# Mutating a nanobody against a Cytophagales protein

One leucine on a helix of the target touches all three binding loops of the starting nanobody. Around it lies a mostly nonpolar surface, with an arginine at one edge. The target is a water stress and hypersensitive response domain-containing protein from Cytophagales. All structures here are computed, so every effect on binding is a prediction rather than a measurement.

Target sequence: MKTRLLPLFLFLSLATLNISCRSISQGKRLSRCEFRLESLQNIKLANVKIDEVKGITDLSLLDAGKITLALARNSSLPMHMTVNIEVKNPNKKTAGLNELKWILYIDDIQMAEGESVQRFEVPGNGTNILPLEVDLDLKKALKGKSRSALLKFAFNLAGFGKEATRVKVRAKPSFKVLGGTIRYPGYIKVTREFTSD

Starting nanobody: EVQLVESGGGLVQAGGSLRLSCAASGRTDSLVAMGWFRQAPGKERTFVARIRWLFGPTYYADSVKGRFTISRDNAKNTVYLQMNSLKPEDTAIYYCAAWIMDDDLTLKEYWGQGTQVTVSS

In silico complex, binder last:
Amino acid sequence: MKTRLLPLFLFLSLATLNISCRSISQGKRLSRCEFRLESLQNIKLANVKIDEVKGITDLSLLDAGKITLALARNSSLPMHMTVNIEVKNPNKKTAGLNELKWILYIDDIQMAEGESVQRFEVPGNGTNILPLEVDLDLKKALKGKSRSALLKFAFNLAGFGKEATRVKVRAKPSFKVLGGTIRYPGYIKVTREFTSD
Amino acid sequence: EVQLVESGGGLVQAGGSLRLSCAASGRTDSLVAMGWFRQAPGKERTFVARIRWLFGPTYYADSVKGRFTISRDNAKNTVYLQMNSLKPEDTAIYYCAAWIMDDDLTLKEYWGQGTQVTVSS
Repeated sequence: MKTRLLPLFLFLSLATLNISCRSISQGKRLSRCEFRLESLQNIKLANVKIDEVKGITDLSLLDAGKITLALARNSSLPMHMTVNIEVKNPNKKTAGLNELKWILYIDDIQMAEGESVQRFEVPGNGTNILPLEVDLDLKKALKGKSRSALLKFAFNLAGFGKEATRVKVRAKPSFKVLGGTIRYPGYIKVTREFTSD
Repeated sequence: EVQLVESGGGLVQAGGSLRLSCAASGRTDSLVAMGWFRQAPGKERTFVARIRWLFGPTYYADSVKGRFTISRDNAKNTVYLQMNSLKPEDTAIYYCAAWIMDDDLTLKEYWGQGTQVTVSS
């Protein structure tokens, strides 16, 4: 009876080791990928979508009021965006990661940090989009700025201003293996200037 | 708690100009917009112009476009209506309005007492 269980246990152990090696190999290939900030999307201020209107003229009086009230009386000003990172894989085989810790900077100010825990893969010789869902408190991130500066920042980022905005993401991927998580040493850095034009 | 005080009305000849002012006082830190309505004798109150307070555009009724200009002074919580090329049909009581968001996310509407504008031929 013990001899029938031993071959099965050895087979399961070999299968789990192959899965771990595959994850490590995909992670090594990820370090050779090209990363680019593709876009900022789904921009919200005080839970109001500010990137879906064709201009500030389309913002309803109620939605303008929600933003105005948050500026005037709330201790926080919630802001949301999706930061899309394009990942181009020059390797012949798949690149991937299991978790990603990231830090977002806008105009050299640390705006937010977070973690993506979903498996992400880029096929060999392919491209994929890694979306980062960013939630931050704009009053906290831009501590000491006036109400007009907060609005100008948010609307510039949503594409209504004429000033360039420098966006930088520092990202630290990690990989699931048998018995834990391996973190990539150092950071992947991507930077882009966005303009309204 | 919110008060609107209008000024600048009066009698003017056709083709003339007037500038109306409306100052808001009280709890105005969540002021969203201010504007002007008018009511001619025997008529319903009608929209004239509106301006967003912190950001955004101006809006005008078709009957006043190109002749009237709405503006604001945020530091004084005051809205202005510059009325040019006045016509007898502009004769009305002009009411200031303000839209203020309360803490319950309700958009409250406040009105001034009105100021008479009379345009003689």

Numbering runs sequentially along each chain, not by an antibody scheme. The central leucine is target Leu61, met by binder Val32 in CDR1, Arg52 in CDR2, and Trp99 and Leu107 in CDR3. Binder Asp29 and Asp103 form salt bridges with target Arg73, while binder Leu54 and Phe55 cover a hydrophobic patch around target Leu151. Each trial mutates the best binder so far, called the incumbent.

Trial 1. Is the variant with tyrosine in place of Arg27 and leucine in place of Met101 the better binder? Prediction: No, it is far worse. Arg27 sits near the like charge of target Arg73, and Met101 lies across target Leu62, Gly65 and Leu69. Removing a repulsion looks helpful, but the variant cannot be placed reliably on the target, so the cause of the loss stays open.

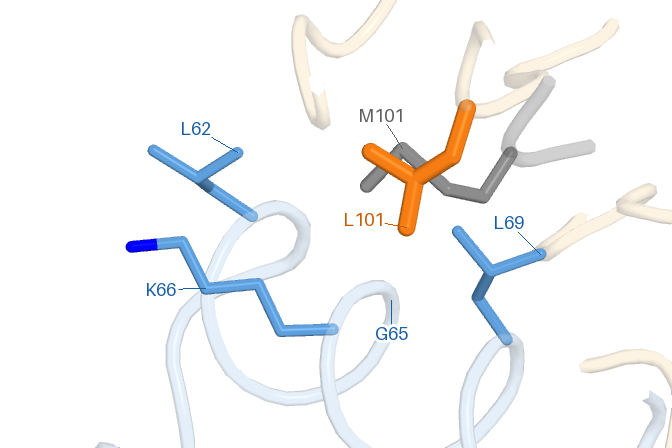
Leucine (orange) in place of Met101 (gray), with target Leu62, Gly65 and Leu69 (blue). Here and below, any dashes link polar atoms that lie close in one sampled model; the text follows the consensus of the predictions, so the two can differ.

Trial 2. Do threonine in place of Ser30 and methionine in place of Arg52 leave affinity unchanged? Prediction: No, affinity increases. Thr30 still touches target Leu69 and Met52 still touches target Leu61, but hydrogen bonds to target Arg73 and the Leu59 backbone disappear. Methionine may suit its nonpolar neighbor better than a charged arginine does, though the contacts alone do not explain the gain. Both mutations enter the incumbent.

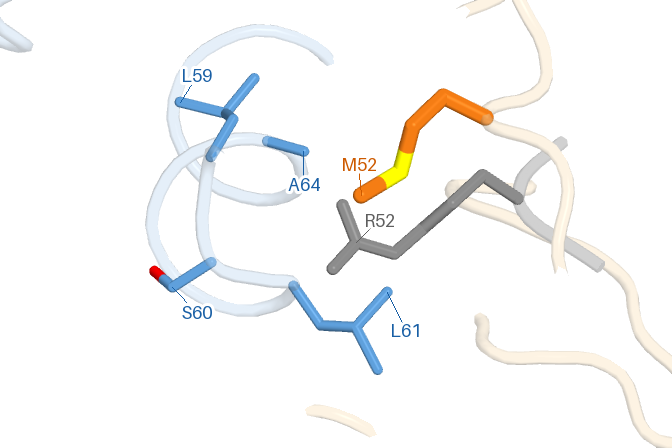
Methionine in place of Arg52, beside target Leu59, Leu61 and Ala64.

Trial 3. Would leucine in place of Val32 and tyrosine in place of Leu107 strengthen the grip? Prediction: No, they weaken it greatly. Position 32 trades target Ala64 for Thr68 while keeping Gly65. Tyr107 still meets target Leu61, but binder Trp99 no longer does. The larger side chains may disturb the fit around that leucine.

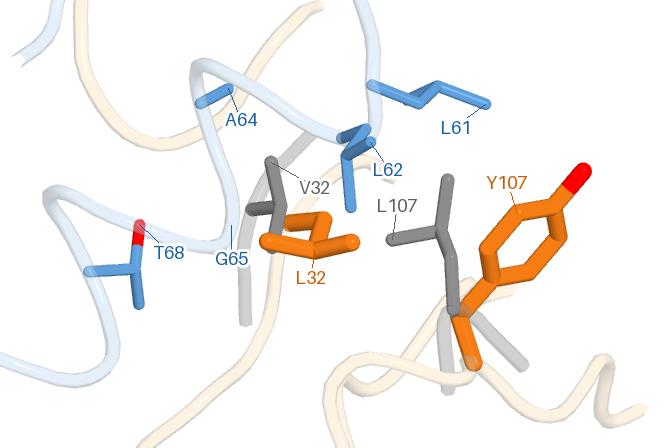
Leucine in place of Val32 and tyrosine in place of Leu107, with target Leu61, Gly65 and Thr68.

Trial 4. Is binding diminished with serine in place of Asp29, methionine in place of Leu54 and asparagine in place of Phe55? Prediction: Yes, it is diminished. Met54 reaches beyond target Leu151 to Thr68, Leu71 and Arg147. However, Ser29 forfeits the salt bridge to target Arg73, and Asn55 gives up the ring's packing against target Lys152 and Phe155. Those losses probably outweigh the extra reach.

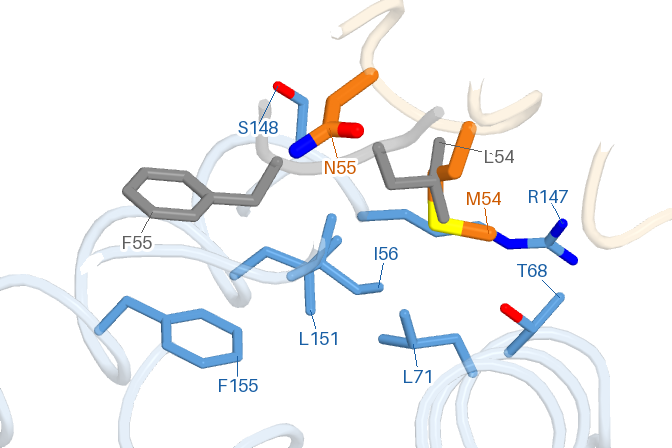
Methionine in place of Leu54 and asparagine in place of Phe55, with target Thr68, Leu151 and Phe155.

Trial 5. Do glutamine in place of Val32 and tryptophan in place of both Met101 and Leu105 make a weaker or stronger partner? Prediction: Much weaker, it appears. No dependable pose emerges. Val32 and Met101 both lie against target Gly65, where a close approach to the helix may leave little room for a polar amide or a bulky ring. Leu105 only grazes the target.

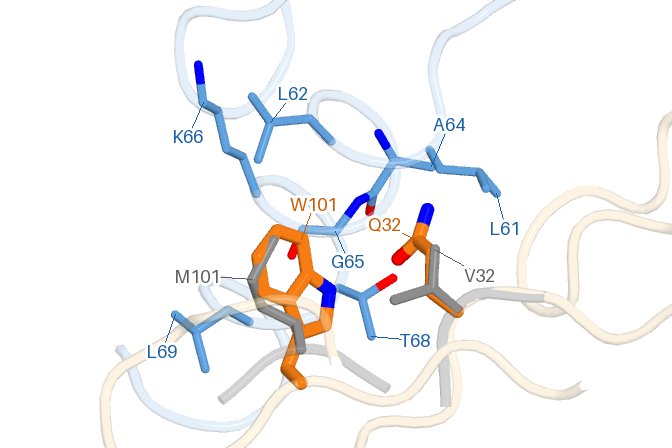
Tryptophan in place of Met101 and glutamine in place of Val32, overlaid on the earlier pose near target Ala64, Gly65 and Leu69.

Trial 6. Do valine in place of Leu54 and phenylalanine in place of Trp99 give the target a stronger partner than the incumbent? Prediction: No, a roughly equivalent one. Val54 keeps the contact with target Leu151, and Phe99 the one with target Leu61. Smaller hydrophobic side chains seem able to do the same jobs. The incumbent stays.

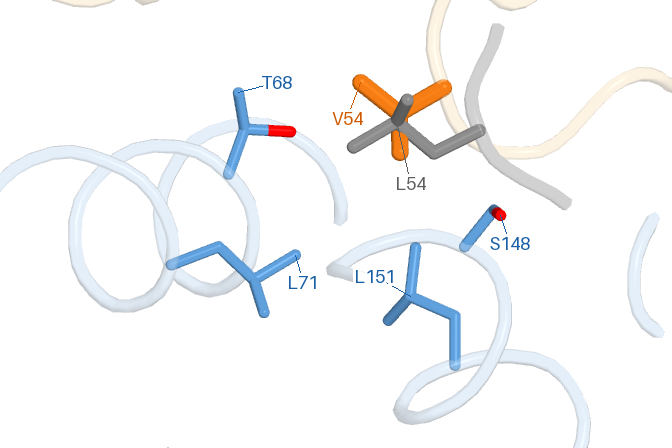
Valine in place of Leu54, near target Thr68 and Leu151.

Trial 7. Is the binder better with tryptophan in place of Leu54, tyrosine in place of Trp99 and leucine in place of Met101? Prediction: No, it is worse. Tyr99 holds on to target Leu61, but Trp54 leaves target Leu151 for Thr68 and Arg147, and the shorter Leu101 misses target Leu62. Either lost hydrophobic contact could contribute.

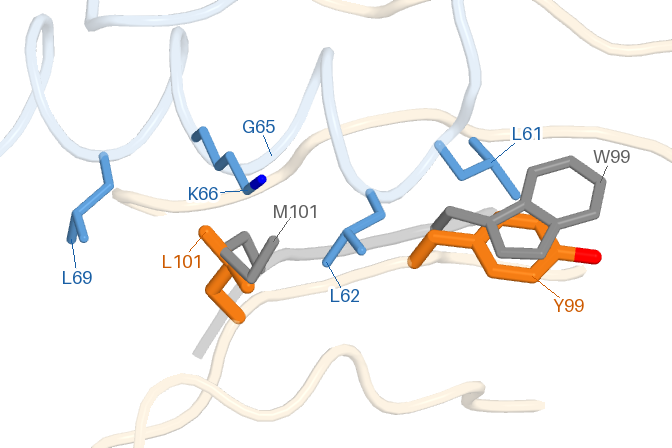
Leucine in place of Met101 and tyrosine in place of Trp99, with target Leu61, Leu62 and Leu69.

Trial 8. Does affinity stay intact with histidine in place of Leu54, aspartate in place of Phe55 and glutamine in place of Met101? Prediction: No, it drops sharply. The variant has no trustworthy pose. The original side chains cover target Leu151, Phe155 and Leu69, respectively, and polar replacements would probably shed water there with little in return.

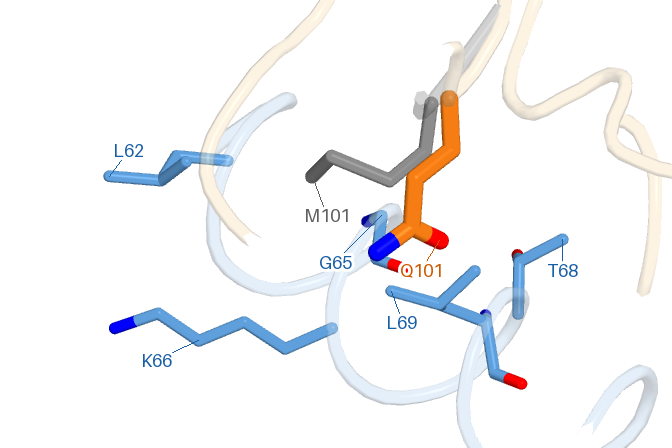
Glutamine in place of Met101, overlaid on the earlier pose near target Leu62, Gly65 and Leu69.

Trial 9. Would leucine in place of Ala33 and tyrosine in place of Phe55 tighten the grip? Prediction: No, they loosen it greatly. Leu33 presses against target Leu61, which alanine only brushes. Tyr55 keeps target Lys152 and Phe155 and adds packing and a backbone hydrogen bond at target Phe160. These apparent gains leave the result unexplained.

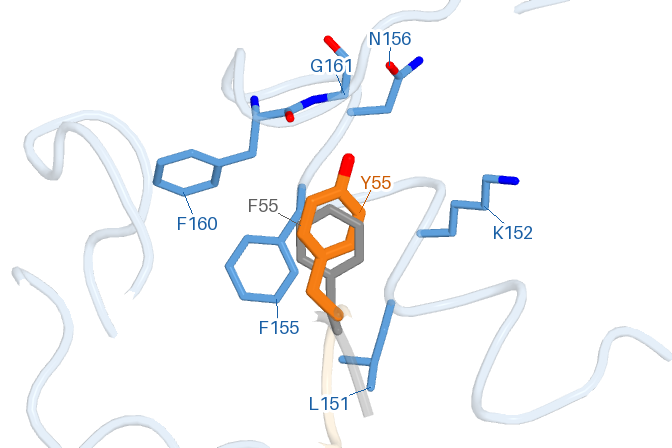
Tyrosine in place of Phe55, with target Lys152, Phe155 and Phe160.

Trial 10. Is binding diminished by tyrosine in place of Asp29, methionine in place of Val32 and histidine in place of Leu54? Prediction: Yes, severely. The new contacts are too uncertain to read. Tyrosine cannot form a salt bridge with target Arg73, methionine may crowd target Ala64 and Gly65, and histidine may be too polar for target Leu151.

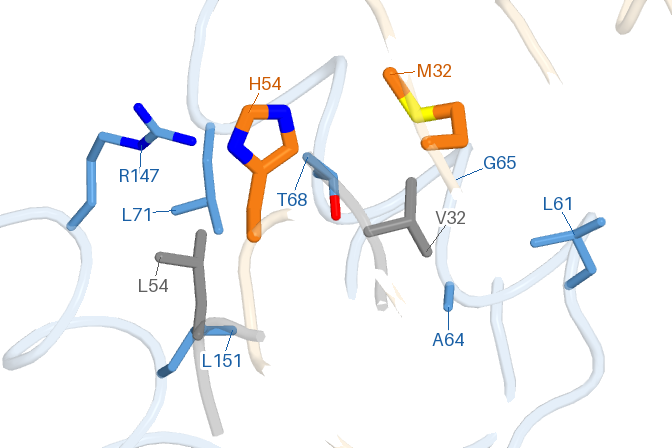
Methionine in place of Val32 and histidine in place of Leu54, with target Ala64, Gly65 and Leu151.

Trial 11. Is the partner weaker or stronger with alanine in place of Leu54, glycine in place of Phe55 and histidine in place of Asp103? Prediction: Far weaker, it appears. No convincing complex forms in the model. The mutations strip away the CDR2 bulk that covers target Leu151 and Phe155 and remove a negative charge facing target Arg73, plausibly loosening both ends of the interface.

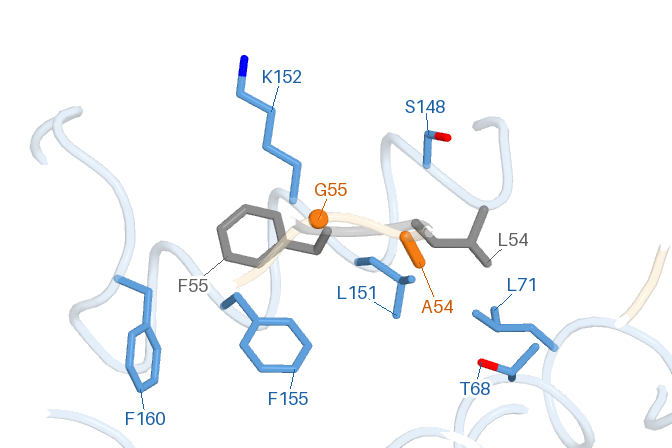
Glycine in place of Phe55 and alanine in place of Leu54, overlaid on the earlier pose near target Leu151 and Phe155.

Trial 12. Do proline in place of Leu31 and phenylalanine in place of Arg50 yield a stronger partner than the incumbent? Prediction: No, a much weaker one. Leu31 and Arg50 scarcely reach target Thr68 and Leu61, respectively, yet the variant finds no reliable pose. The cause may lie in loop shape, since proline restricts the backbone and a rigid ring could displace its neighbors.

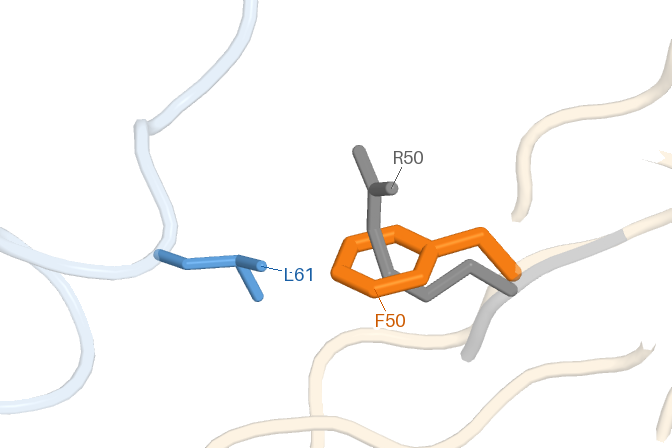
Phenylalanine in place of Arg50, overlaid on the earlier pose near target Leu61.

Trial 13. Is the variant with phenylalanine in place of Ala33 and valine in place of Met52 the better binder? Prediction: No, it is worse. Phe33 settles against target Leu61, but the short Val52 hardly reaches that residue and binder Trp99 loses it. The new ring seems a poor exchange for the existing packing.

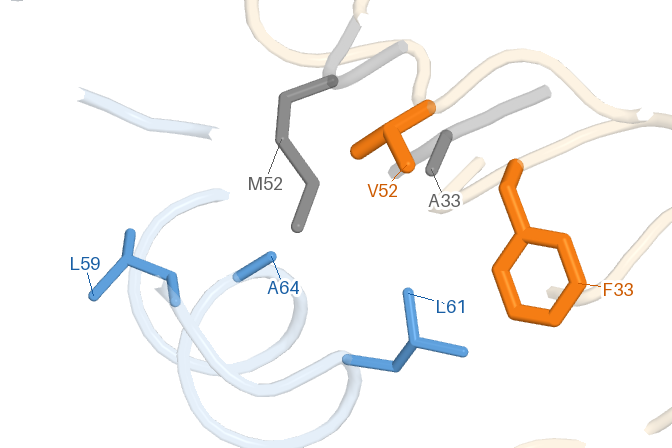
Valine in place of Met52 and phenylalanine in place of Ala33, with target Leu59, Leu61 and Ala64.

Trial 14. Do glycine in place of Thr30, leucine in place of Val32 and asparagine in place of Asp102 leave affinity intact? Prediction: No, it falls steeply. In the incumbent, Thr30 rests on target Leu69, which Asp102 only skims, and Val32 fits against target Ala64 and Gly65. The variant's placement is uncertain. Leu32 recurs from trial 3, which suggests a size limit without isolating it.

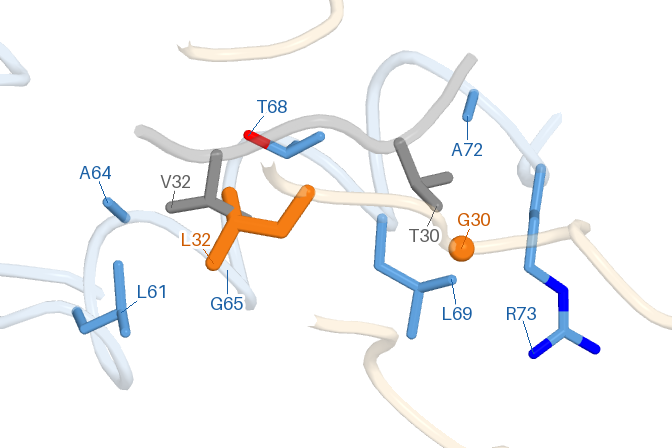
Leucine in place of Val32 and glycine in place of Thr30, with target Ala64, Gly65 and Leu69.

Trial 15. Would isoleucine in place of Leu54, leucine in place of Phe55 and glycine in place of Leu105 strengthen the grip? Prediction: Yes, they strengthen it. Ile54 keeps target Leu151 and adds Ala64, Ile67 and Phe155, spanning two helices. Leu55 preserves the contacts with target Lys152 and Phe155, Gly105 stays peripheral, and binder Val32 regains target Leu61. Broader hydrophobic packing is a plausible cause, though no mutation is tested alone. All three enter the incumbent.

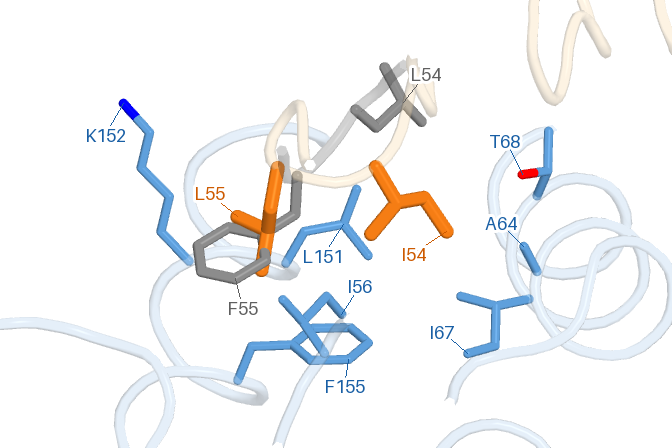
Isoleucine in place of Leu54 and leucine in place of Phe55, with target Ala64, Ile67, Leu151 and Phe155.

Trial 16. Is binding diminished with leucine in place of both Ile54 and Gly105, and phenylalanine in place of Leu107? Prediction: Yes, it is diminished. Leu54 gains target Thr68 but loses Ala64 and Phe155. Phe107 adds target Leu62, and Leu105 makes only glancing contact. The result fits the idea that isoleucine, branched nearer the backbone, fills its patch better.

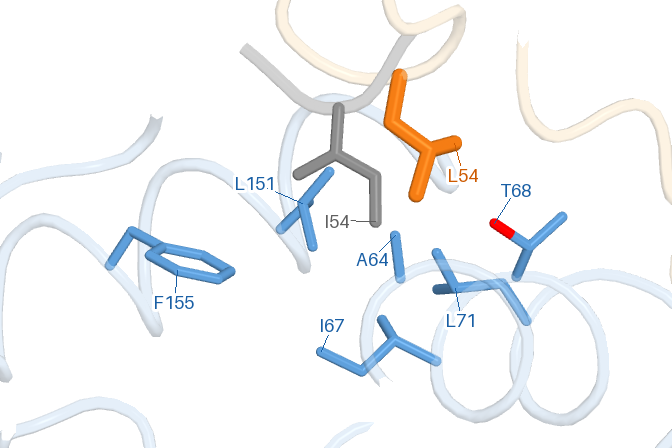
Leucine in place of Ile54, with target Ile67, Thr68, Leu151 and Phe155.

Trial 17. Do glutamate in place of Asp29, glutamine in place of Ile54 and lysine in place of Met101 make a weaker or stronger partner? Prediction: Much weaker, it appears. No credible pose is found. Glutamate keeps the charge that pairs with target Arg73, so suspicion falls more on an amide facing target Ile67 and Leu151, or a positive charge facing target Gly65 and Leu69.

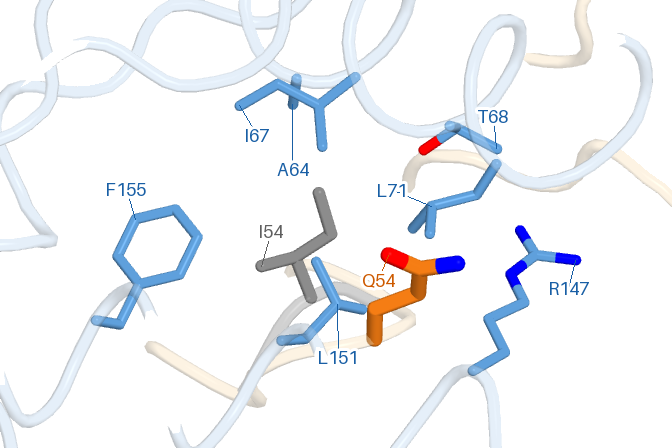
Glutamine in place of Ile54, overlaid on the earlier pose near target Ile67, Leu151 and Phe155.

The best design is that of trial 15, which carries Thr30, Met52, Ile54, Leu55 and Gly105. It is predicted to bind far better than the starting nanobody, with moderate confidence in its modeled interface.

Final nanobody: EVQLVESGGGLVQAGGSLRLSCAASGRTDTLVAMGWFRQAPGKERTFVARIMWILGPTYYADSVKGRFTISRDNAKNTVYLQMNSLKPEDTAIYYCAAWIMDDDGTLKEYWGQGTQVTVSS

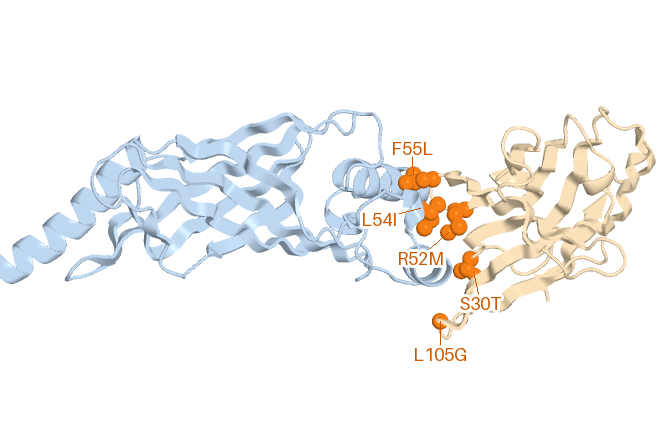
The final complex, with the target pale blue, the binder pale orange and the side chains that differ from the start as orange spheres.

The predictions favor closely fitted hydrophobic side chains with acidic residues at one edge. Binder Val32, Arg50, Met52, Trp99 and Leu107 surround target Leu61, and phenylalanine appears acceptable at position 99. The target patch of Ala64, Ile67, Leu151 and Phe155 is served best by binder Ile54 alongside Leu55. Flexible, nonpolar binder Met101 covers target Gly65 and Leu69, binder Tyr59 hydrogen-bonds to the backbone of target Thr57, and binder Asp29 and Asp103 pair with target Arg73.

Because every trial combines mutations, rules for single positions remain inferences. The predictions favor keeping binder positions 32 and 33 small and retaining Met101 and both salt bridges. They argue against polar or very small residues at 54 and 55, aromatic rings at 54 and 107, and adding bulk merely to make more contacts.